# Shaping a nanobody against an M23 metallopeptidase

The starting design is a 118-residue nanobody with no well-defined position on its target, an M23 family metallopeptidase from Clostridiaceae. All structures and outcomes here are computed predictions, plausible but untested by experiment.

Target: MIQPKPQPKKKHRQQKPQQTNAAKSLVLNFNDSTRMTWPVRGNVILDYSMDKTIYFPTLDQYKCNPGVVIQGDVSTPVVAPANAKVQEIGSNEEIGNYVVLNMGNKYTAVCGQLKELKVTANEYVKEGQVLGYIAEPTKYYSVEGANLFFEVTHEDKAIDPLDHMQ

Starting nanobody: EVQLVESGGGLVQPGGSLRLSCAASDYITRFRAMGWYRQAPGKGREFVAAISRDGSTNYADSVKGRFTISRDNSKNTVYLQMNSLRAEDTAVYYCAAKLGRDSDYDYWGQGTQVTVSS

Backbone model:
Amino acid sequence: MIQPKPQPKKKHRQQKPQQTNAAKSLVLNFNDSTRMTWPVRGNVILDYSMDKTIYFPTLDQYKCNPGVVIQGDVSTPVVAPANAKVQEIGSNEEIGNYVVLNMGNKYTAVCGQLKELKVTANEYVKEGQVLGYIAEPTKYYSVEGANLFFEVTHEDKAIDPLDHMQ
Amino acid sequence: EVQLVESGGGLVQPGGSLRLSCAASDYITRFRAMGWYRQAPGKGREFVAAISRDGSTNYADSVKGRFTISRDNSKNTVYLQMNSLRAEDTAVYYCAAKLGRDSDYDYWGQGTQVTVSS
């Protein structure tokens, strides 16, 4: 019997938690009335602002913010804000390790500044399921300190996550 | 299930002062606004004061110059300093908190009685 072997170029299939709480598929029905669970509880220290710029202390710059920045301690669990499919796992200099969640109806969420991820690409997750943990902040948020970067989009345009919070 | 608990009400003479407190069970920086409403016997609930997350304040005309809303984010508490109290300020005072920009206030306290009487 040939055992399946992870292919090097399909790293998002390397390791996945199975399944009990993540059905092989979930109904993804986020809509304009949906209220999300907070992915982490903490102070909102940088607001969503796309119509005007806000001050980013680490950068010493004014810029738009497509999400919110929520203060939290390193290693605090970060949970899925709604039923979702993990669309992408990645990393960049600004928000570190991140997870992109497809919540249905062209709504997506990004959770950044993460470590020790508990999910893999294409996995279904339930609202409240742990995705990972808050990491040390990237150099782009050193003054702000440990945080979760949390962005929500609808039809590829950033929207204010607080309009959909519980 | 945010809980808001008011305190500091009581009986006071006209011209006197009271300070109301509203302790929240969650981080108050999560709300777009927090504020105070009041309801006198036989009347509807009326707006008194609000403080937005950015610190800006708004007051009903009937209380401007006499009442001051403030907050302490480290204690998750909002305050209403009420000076120069008048008989018409007698009411149950309610704390409220707002999440969504397009809705009324989402969370309400149980209220604290303020009575201004000789």
């Amino acid at each position: 019997m040939i055992q399946p072997k992870p292919q090097p170029k399909k790293k998002h299939r390397q390791q996945k938690p199975q399944q009990t709480n993540a059905a092989k598929s979930l109904v993804l029905n986020f809509n304009d009335s949906t209220r999300m669970t907070w992915p982490v509880r903490g102070n909102v220290i940088l607001d969503y602002s796309m119509d005007k710029t806000i001050y980013f202390p680490t950068l010493d710059q004014y810029k738009c913010n497509p999400g919110v920045v929520i203060q939290g301690d390193v290693s605090t669990p970060v949970v899925a804000p709604a039923n979702a499919k993990v669309q992408e796992i990645g990393s960049n200099e600004e928000i570190g390790n991140y997870v992109v969640l497809n919540m249905g109806n062209k709504y997506t969420a990004v959770c950044g500044q993460l470590k020790e991820l508990k999910v893999t690409a294409n996995e279904y997750v339930k609202e409240g399921q742990v995705l990972g943990y808050i990491a040390e902040p990237t150099k782009y948020y050193s003054v702000e300190g440990a945080n979760l970067f949390f962005e929500v989009t609808h039809e590829d345009k950033a929207i204010d996550p607080l309009d959909h919070m519980q | 299930e945010v809980q808001l608990v008011e305190s500091g009400g009581g009986l006071v003479q006209p011209g006197g002062s009271l300070r109301l407190s509203c302790a929240a069970s969650d981080y108050i920086t999560r709300f777009r606004a927090m504020g105070w409403y009041r309801q006198a016997p036989g009347k509807g609930r009326e707006f008194v004061a609000a403080i937005s997350r950015d610190g800006s304040t708004n007051y009903a005309d009937s209380v401007k110059g006499r009442f001051t809303i403030s907050r302490d984010n480290s204690k998750n508490t909002v305050y209403l300093q009420m000076n120069s109290l008048r008989a018409e300020d007698t009411a149950v005072y309610y704390c409220a908190a707002k999440l969504g920009r397009d809705s009324d206030y989402d969370y309400w306290g149980q209220g604290t009685q303020v009575t201004v009487s000789s």

Numbering runs sequentially along each chain, without an antibody scheme. Residues belong to the nanobody unless identified as the target's.

## 1. Y27N, R30K, G100N, R101L

Does a mutant with Y27N and R30K in CDR1, plus G100N and R101L in CDR3, bind more tightly than the starting design?

No, predicted binding is weaker, so the starting design stays. Neither version can be placed reliably, leaving no contacts to explain the difference.

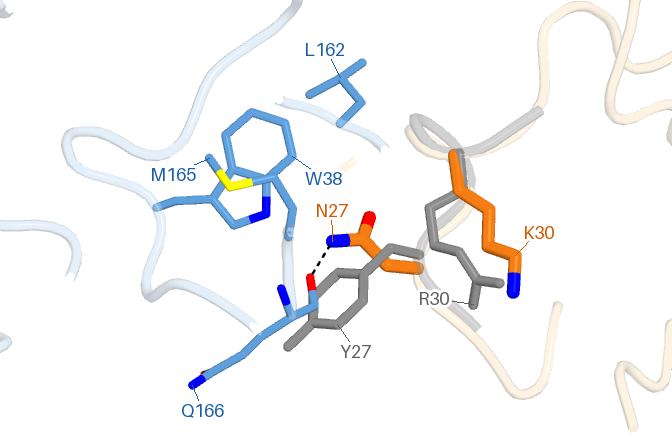
R30K and Y27N near target W38, L162, M165 and Q166, with the earlier binder overlaid on the mutant's pose (old side chains gray, new orange, target blue). Each close-up shows one of several predicted models, with close polar atoms joined by dashes; the text counts only contacts that most of the models share.

## 2. Y27G, R30S, R32I, R101Y

Consider Y27G, R30S and R32I in CDR1, with R101Y in CDR3. Do they raise, lower or preserve binding?

They lower predicted binding and are dropped. Three positive charges disappear, but without a dependable pose the cause remains open.

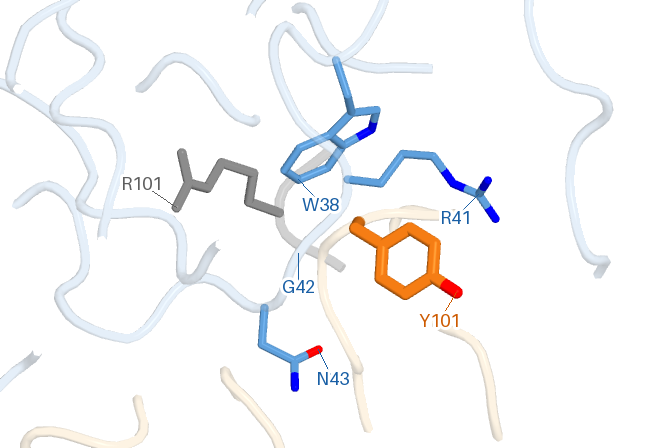
R101Y with target W38, R41, G42 and N43, the earlier binder overlaid on the mutant's pose.

## 3. D26Q

If D26Q were made in CDR1, would the nanobody lose grip?

Yes, its modelled grip loosens, so D26 stays. Glutamine removes a negative charge, though neither version shows a reliable partner for this position.

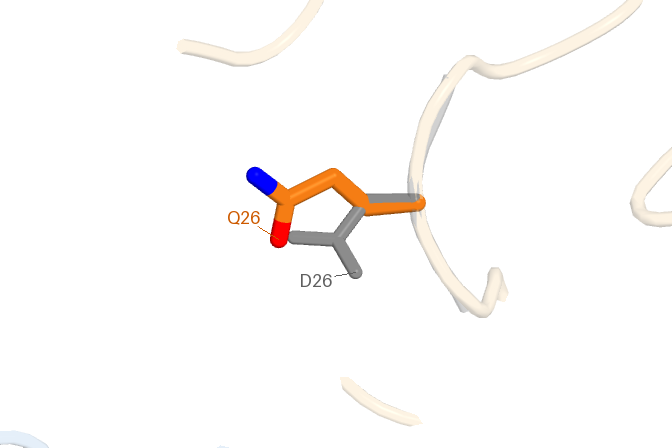
D26Q in overlay, with no target residue near enough to draw.

## 4. T29L

Before T29L goes on an order sheet, does it hurt binding?

Yes, binding is expected to suffer, and T29 is retained. This CDR1 position trades a small hydroxyl-bearing side chain for a larger hydrophobic one, but no trustworthy contacts account for the loss.

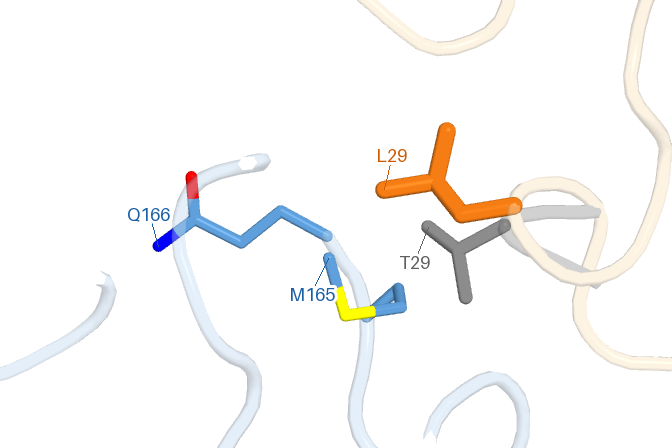
T29L in overlay, with target M165 and Q166.

## 5. Y27E, R30M, R53H, L99Y

After Y27E and R30M in CDR1, R53H in CDR2 and L99Y in CDR3, does the nanobody attach better?

No, it is predicted to attach less well, and the starting design remains the best design so far. Placement is still uncertain, and no single mutation can be blamed.

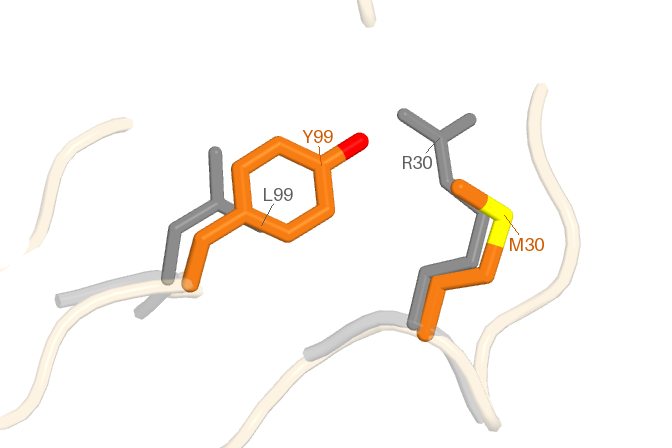
R30M and L99Y in overlay, with no target residue within drawing range.

## 6. L99F

How does the CDR3 mutant L99F bind compared with the best design so far?

It binds more tightly in the model, and L99F is carried forward. The nanobody now takes a definite position, with F99 resting against target W38, M165 and Q166. A flat aromatic ring plausibly covers the tryptophan and methionine surface better than branched leucine does.

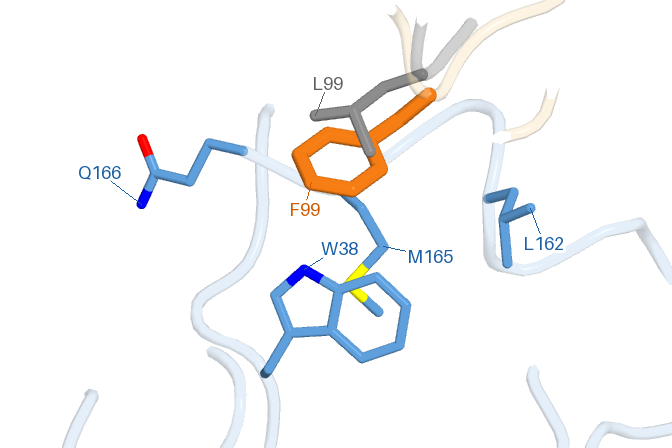
L99F beside target W38, L162, M165 and Q166.

## 7. R53Y

Does adding R53Y in CDR2 give tighter binding than L99F alone?

No, predicted binding is far weaker, so R53 stays. Arginine forms a salt bridge with target D47, which neutral tyrosine cannot reproduce. Losing that pairing may be why the mutant has no settled pose.

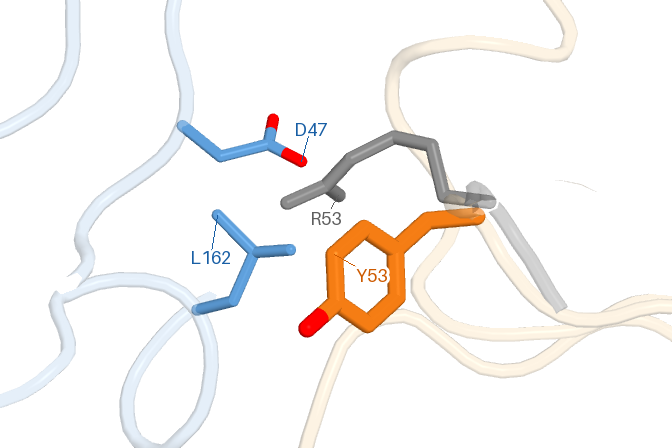
R53Y laid onto the earlier pose, with target D47 and L162.

## 8. Y27R

Consider Y27R in CDR1. Does it raise, lower or preserve binding?

It sharply lowers computed binding and is discarded. Y27 lies against target G42 and N43, while the mutant cannot be placed reliably. A ring probably suits the backbone exposed at glycine, and arginine may also be repelled by nearby target R41.

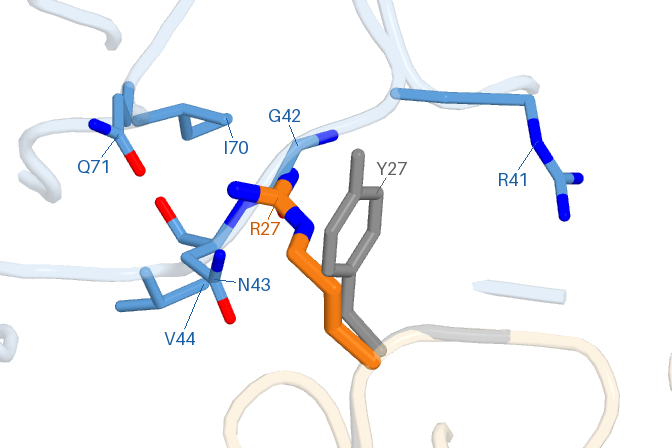
Y27R laid onto the earlier pose, with target R41, G42, N43, V44, I70 and Q71.

## 9. D102W

Would D102W in CDR3 loosen the nanobody's grip?

Yes, the predicted grip loosens, and D102 is kept. The aspartate has no consistent target contact, yet the pose becomes uncertain with tryptophan. The contacts do not explain this result.

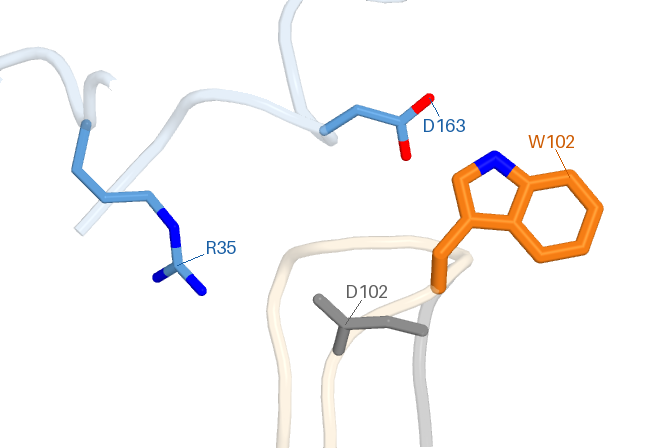
D102W with target R35 and D163.

## 10. F99W

If F99W in CDR3 is up for ordering, is it likely to hurt binding?

Yes, modelled binding suffers greatly, so F99 stays. Phenylalanine fits against target W38, M165 and Q166, whereas tryptophan leaves no clear pose. The double ring may be too large: both leucine and tryptophan fare worse here, suggesting that shape matters beyond hydrophobicity.

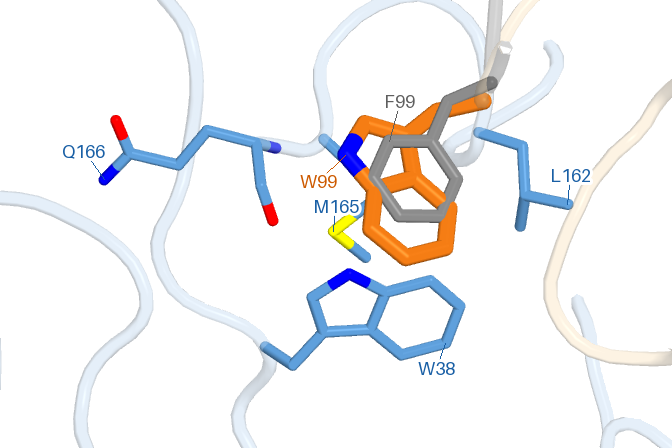
F99W beside target W38, L162, M165 and Q166.

## 11. D26E, R32A, R101Y, Y107S

With D26E and R32A in CDR1, and R101Y and Y107S in CDR3, does the nanobody attach better?

No, it is predicted to attach far less well, and the set is dropped. Beforehand, D26 pairs with target R41, and Y107 grazes target Q166. R32 and R101 both form salt bridges with target D160 and D163. R32 also leans on target L162, and R101 has a backbone hydrogen bond to target D163.

The mutant loses its defined position. Removing both arginines from an acidic patch is a plausible cause, although the mutations' effects cannot be separated.

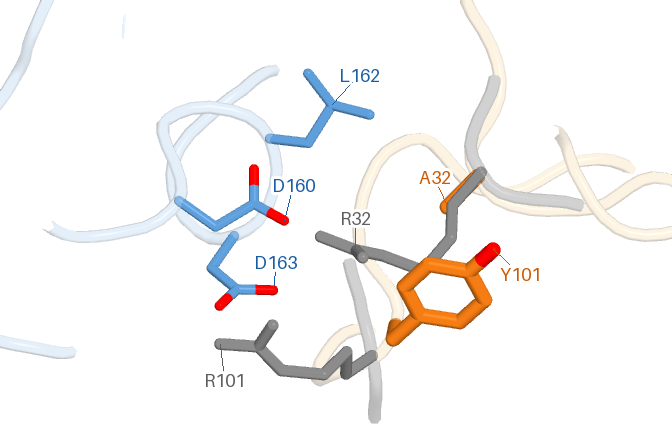
R101Y and R32A laid onto the earlier pose, with target D160, L162 and D163.

## 12. D26N, R30N, F99W, D106V

How does a mutant with D26N and R30N in CDR1, plus F99W and D106V in CDR3, compare with the best design so far?

Its computed binding is much weaker, and nothing is kept. The mutations remove the charges pairing D26 with target R41 and D106 with target R35. They also shorten R30, which lies along target W38, R41, G42 and V44, and enlarge the ring facing target W38, M165 and Q166. No reliable pose remains. Since F99W is very damaging alone, this says little about the other three.

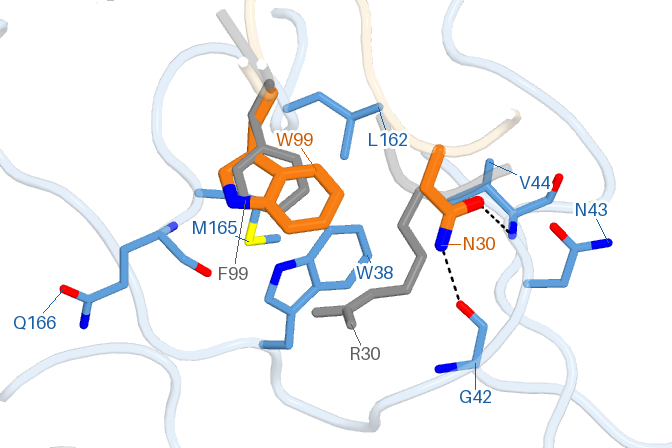
R30N and F99W with target W38, G42, N43, V44, L162, M165 and Q166.

## 13. Y27T, T29V, R30D, Y107S

Do Y27T, T29V and R30D in CDR1, with Y107S in CDR3, tighten binding?

No, predicted binding is far weaker, so the L99F design stands. T29 hydrogen-bonds to target N43 and the backbone of target V44, and valine keeps its shape but lacks its hydroxyl. Y27T and R30D shrink side chains covering the loop around target G42, while Y107S affects a faint contact with target Q166.

The mutant's placement is unresolved. Aspartate at 30 could attract target R41, but lost packing and hydrogen bonds may outweigh any benefit.

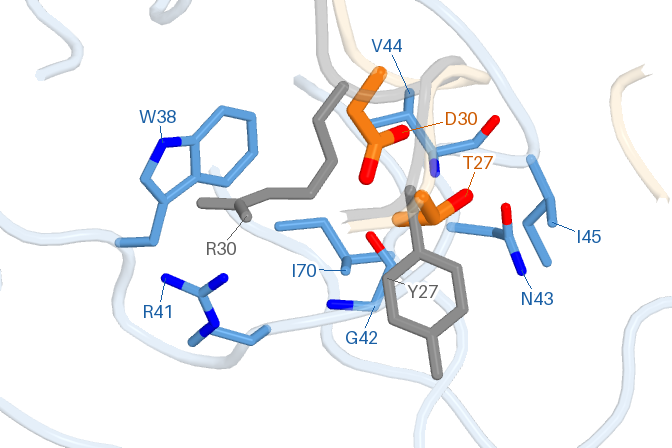
R30D and Y27T laid onto the earlier pose, with target W38, R41, G42, N43, V44, I45 and I70.

## 14. R30Y

Consider R30Y in CDR1. Does it raise, lower or preserve binding?

It greatly raises predicted binding and joins L99F in the best design so far. R30 covers target W38, R41, G42 and V44, but brings its positive charge close to target R41. Tyrosine covers the same residues and adds a hydrogen bond to the backbone of target G42. The gain probably reflects both ring fit and relief from repulsion. Other replacements that remove this charge are non-aromatic and appear only in unsuccessful combinations.

The pose also shifts. T29 now nestles against target V44, and R53 gains a salt bridge with target D160 and packing with target L162. In exchange, F99 leaves target W38, R101 loses its backbone hydrogen bond to target D163, and D106 parts from target R35.

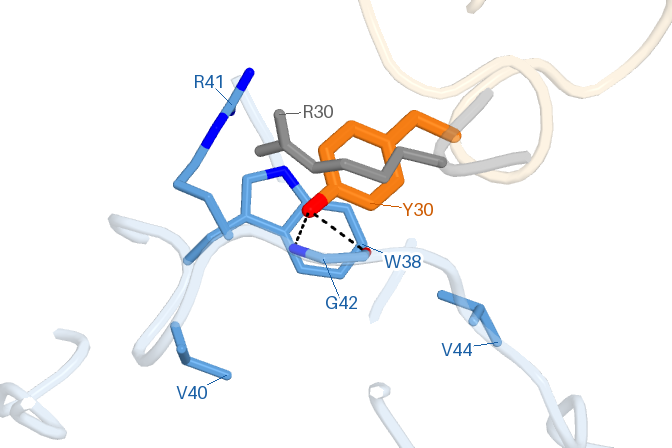
R30Y with target W38, V40, R41, G42 and V44.

## 15. R32Y, S52P, K98A, F99Q

With R32Y in CDR1, S52P in CDR2, and K98A and F99Q in CDR3, would the nanobody lose grip?

No, its modelled grip tightens, and all four are kept. R32 touches target L162 and forms a salt bridge with target D163. Y32 lies against both, hydrogen-bonding to their backbones and to the aspartate side chain. Positions 52 and 98 have no consistent target contact before or after. F99 rests on target Q166, which Q99 only brushes.

Y32 offers a plausible explanation, and the earlier shift may have made F99 dispensable, but no mutant isolates either effect.

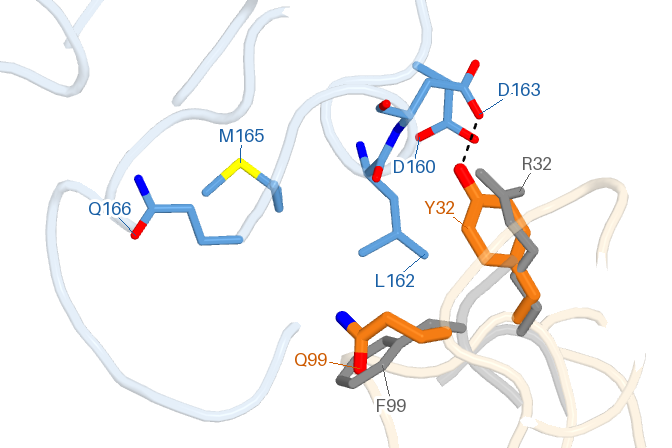
R32Y and F99Q with target D160, L162, D163, M165 and Q166.

## The resulting design and what the target favors

Mutant 15 is the best overall, with far stronger predicted binding than the start and a well-defined interface. Its net mutations are R30Y, R32Y, S52P, K98A and L99Q.

Final nanobody: EVQLVESGGGLVQPGGSLRLSCAASDYITYFYAMGWYRQAPGKGREFVAAIPRDGSTNYADSVKGRFTISRDNSKNTVYLQMNSLRAEDTAVYYCAAAQGRDSDYDYWGQGTQVTVSS

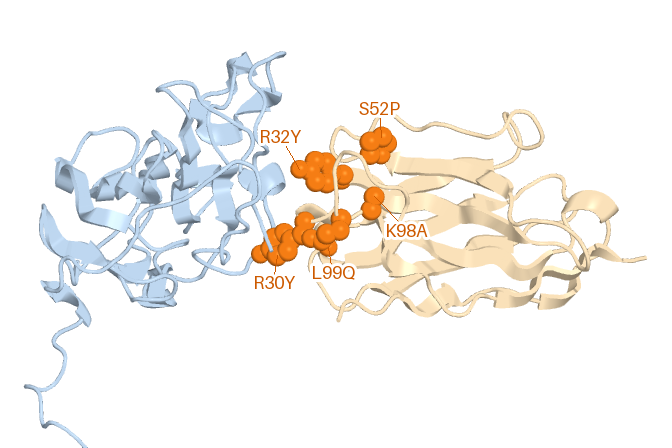
The final complex, with the target pale blue, the nanobody pale orange and side chains that differ from the start as orange spheres.

Along the target loop from W38 to V44, the predictions favor tyrosines at nanobody positions 27 and 30, a hydrogen-bonding threonine at 29, and aspartate at 26 opposite target R41. Framework N73 adds a backbone hydrogen bond to target N43.

Around the target's acidic residues, they favor arginine at 53 for target D47 and D160, and at 101 for target D160 and D163. Tyrosine at 32 fits target L162 and D163, while D54 pairs with target K52. Single mutations give the clearest support for Y27, Y30 and R53.

Position 99 appears to depend on context: phenylalanine helps establish a pose, but the best design carries glutamine. The predictions argue against tryptophan at 99 or 102, arginine at 27 or 30 beside target R41, and giving up the positive charge at 53.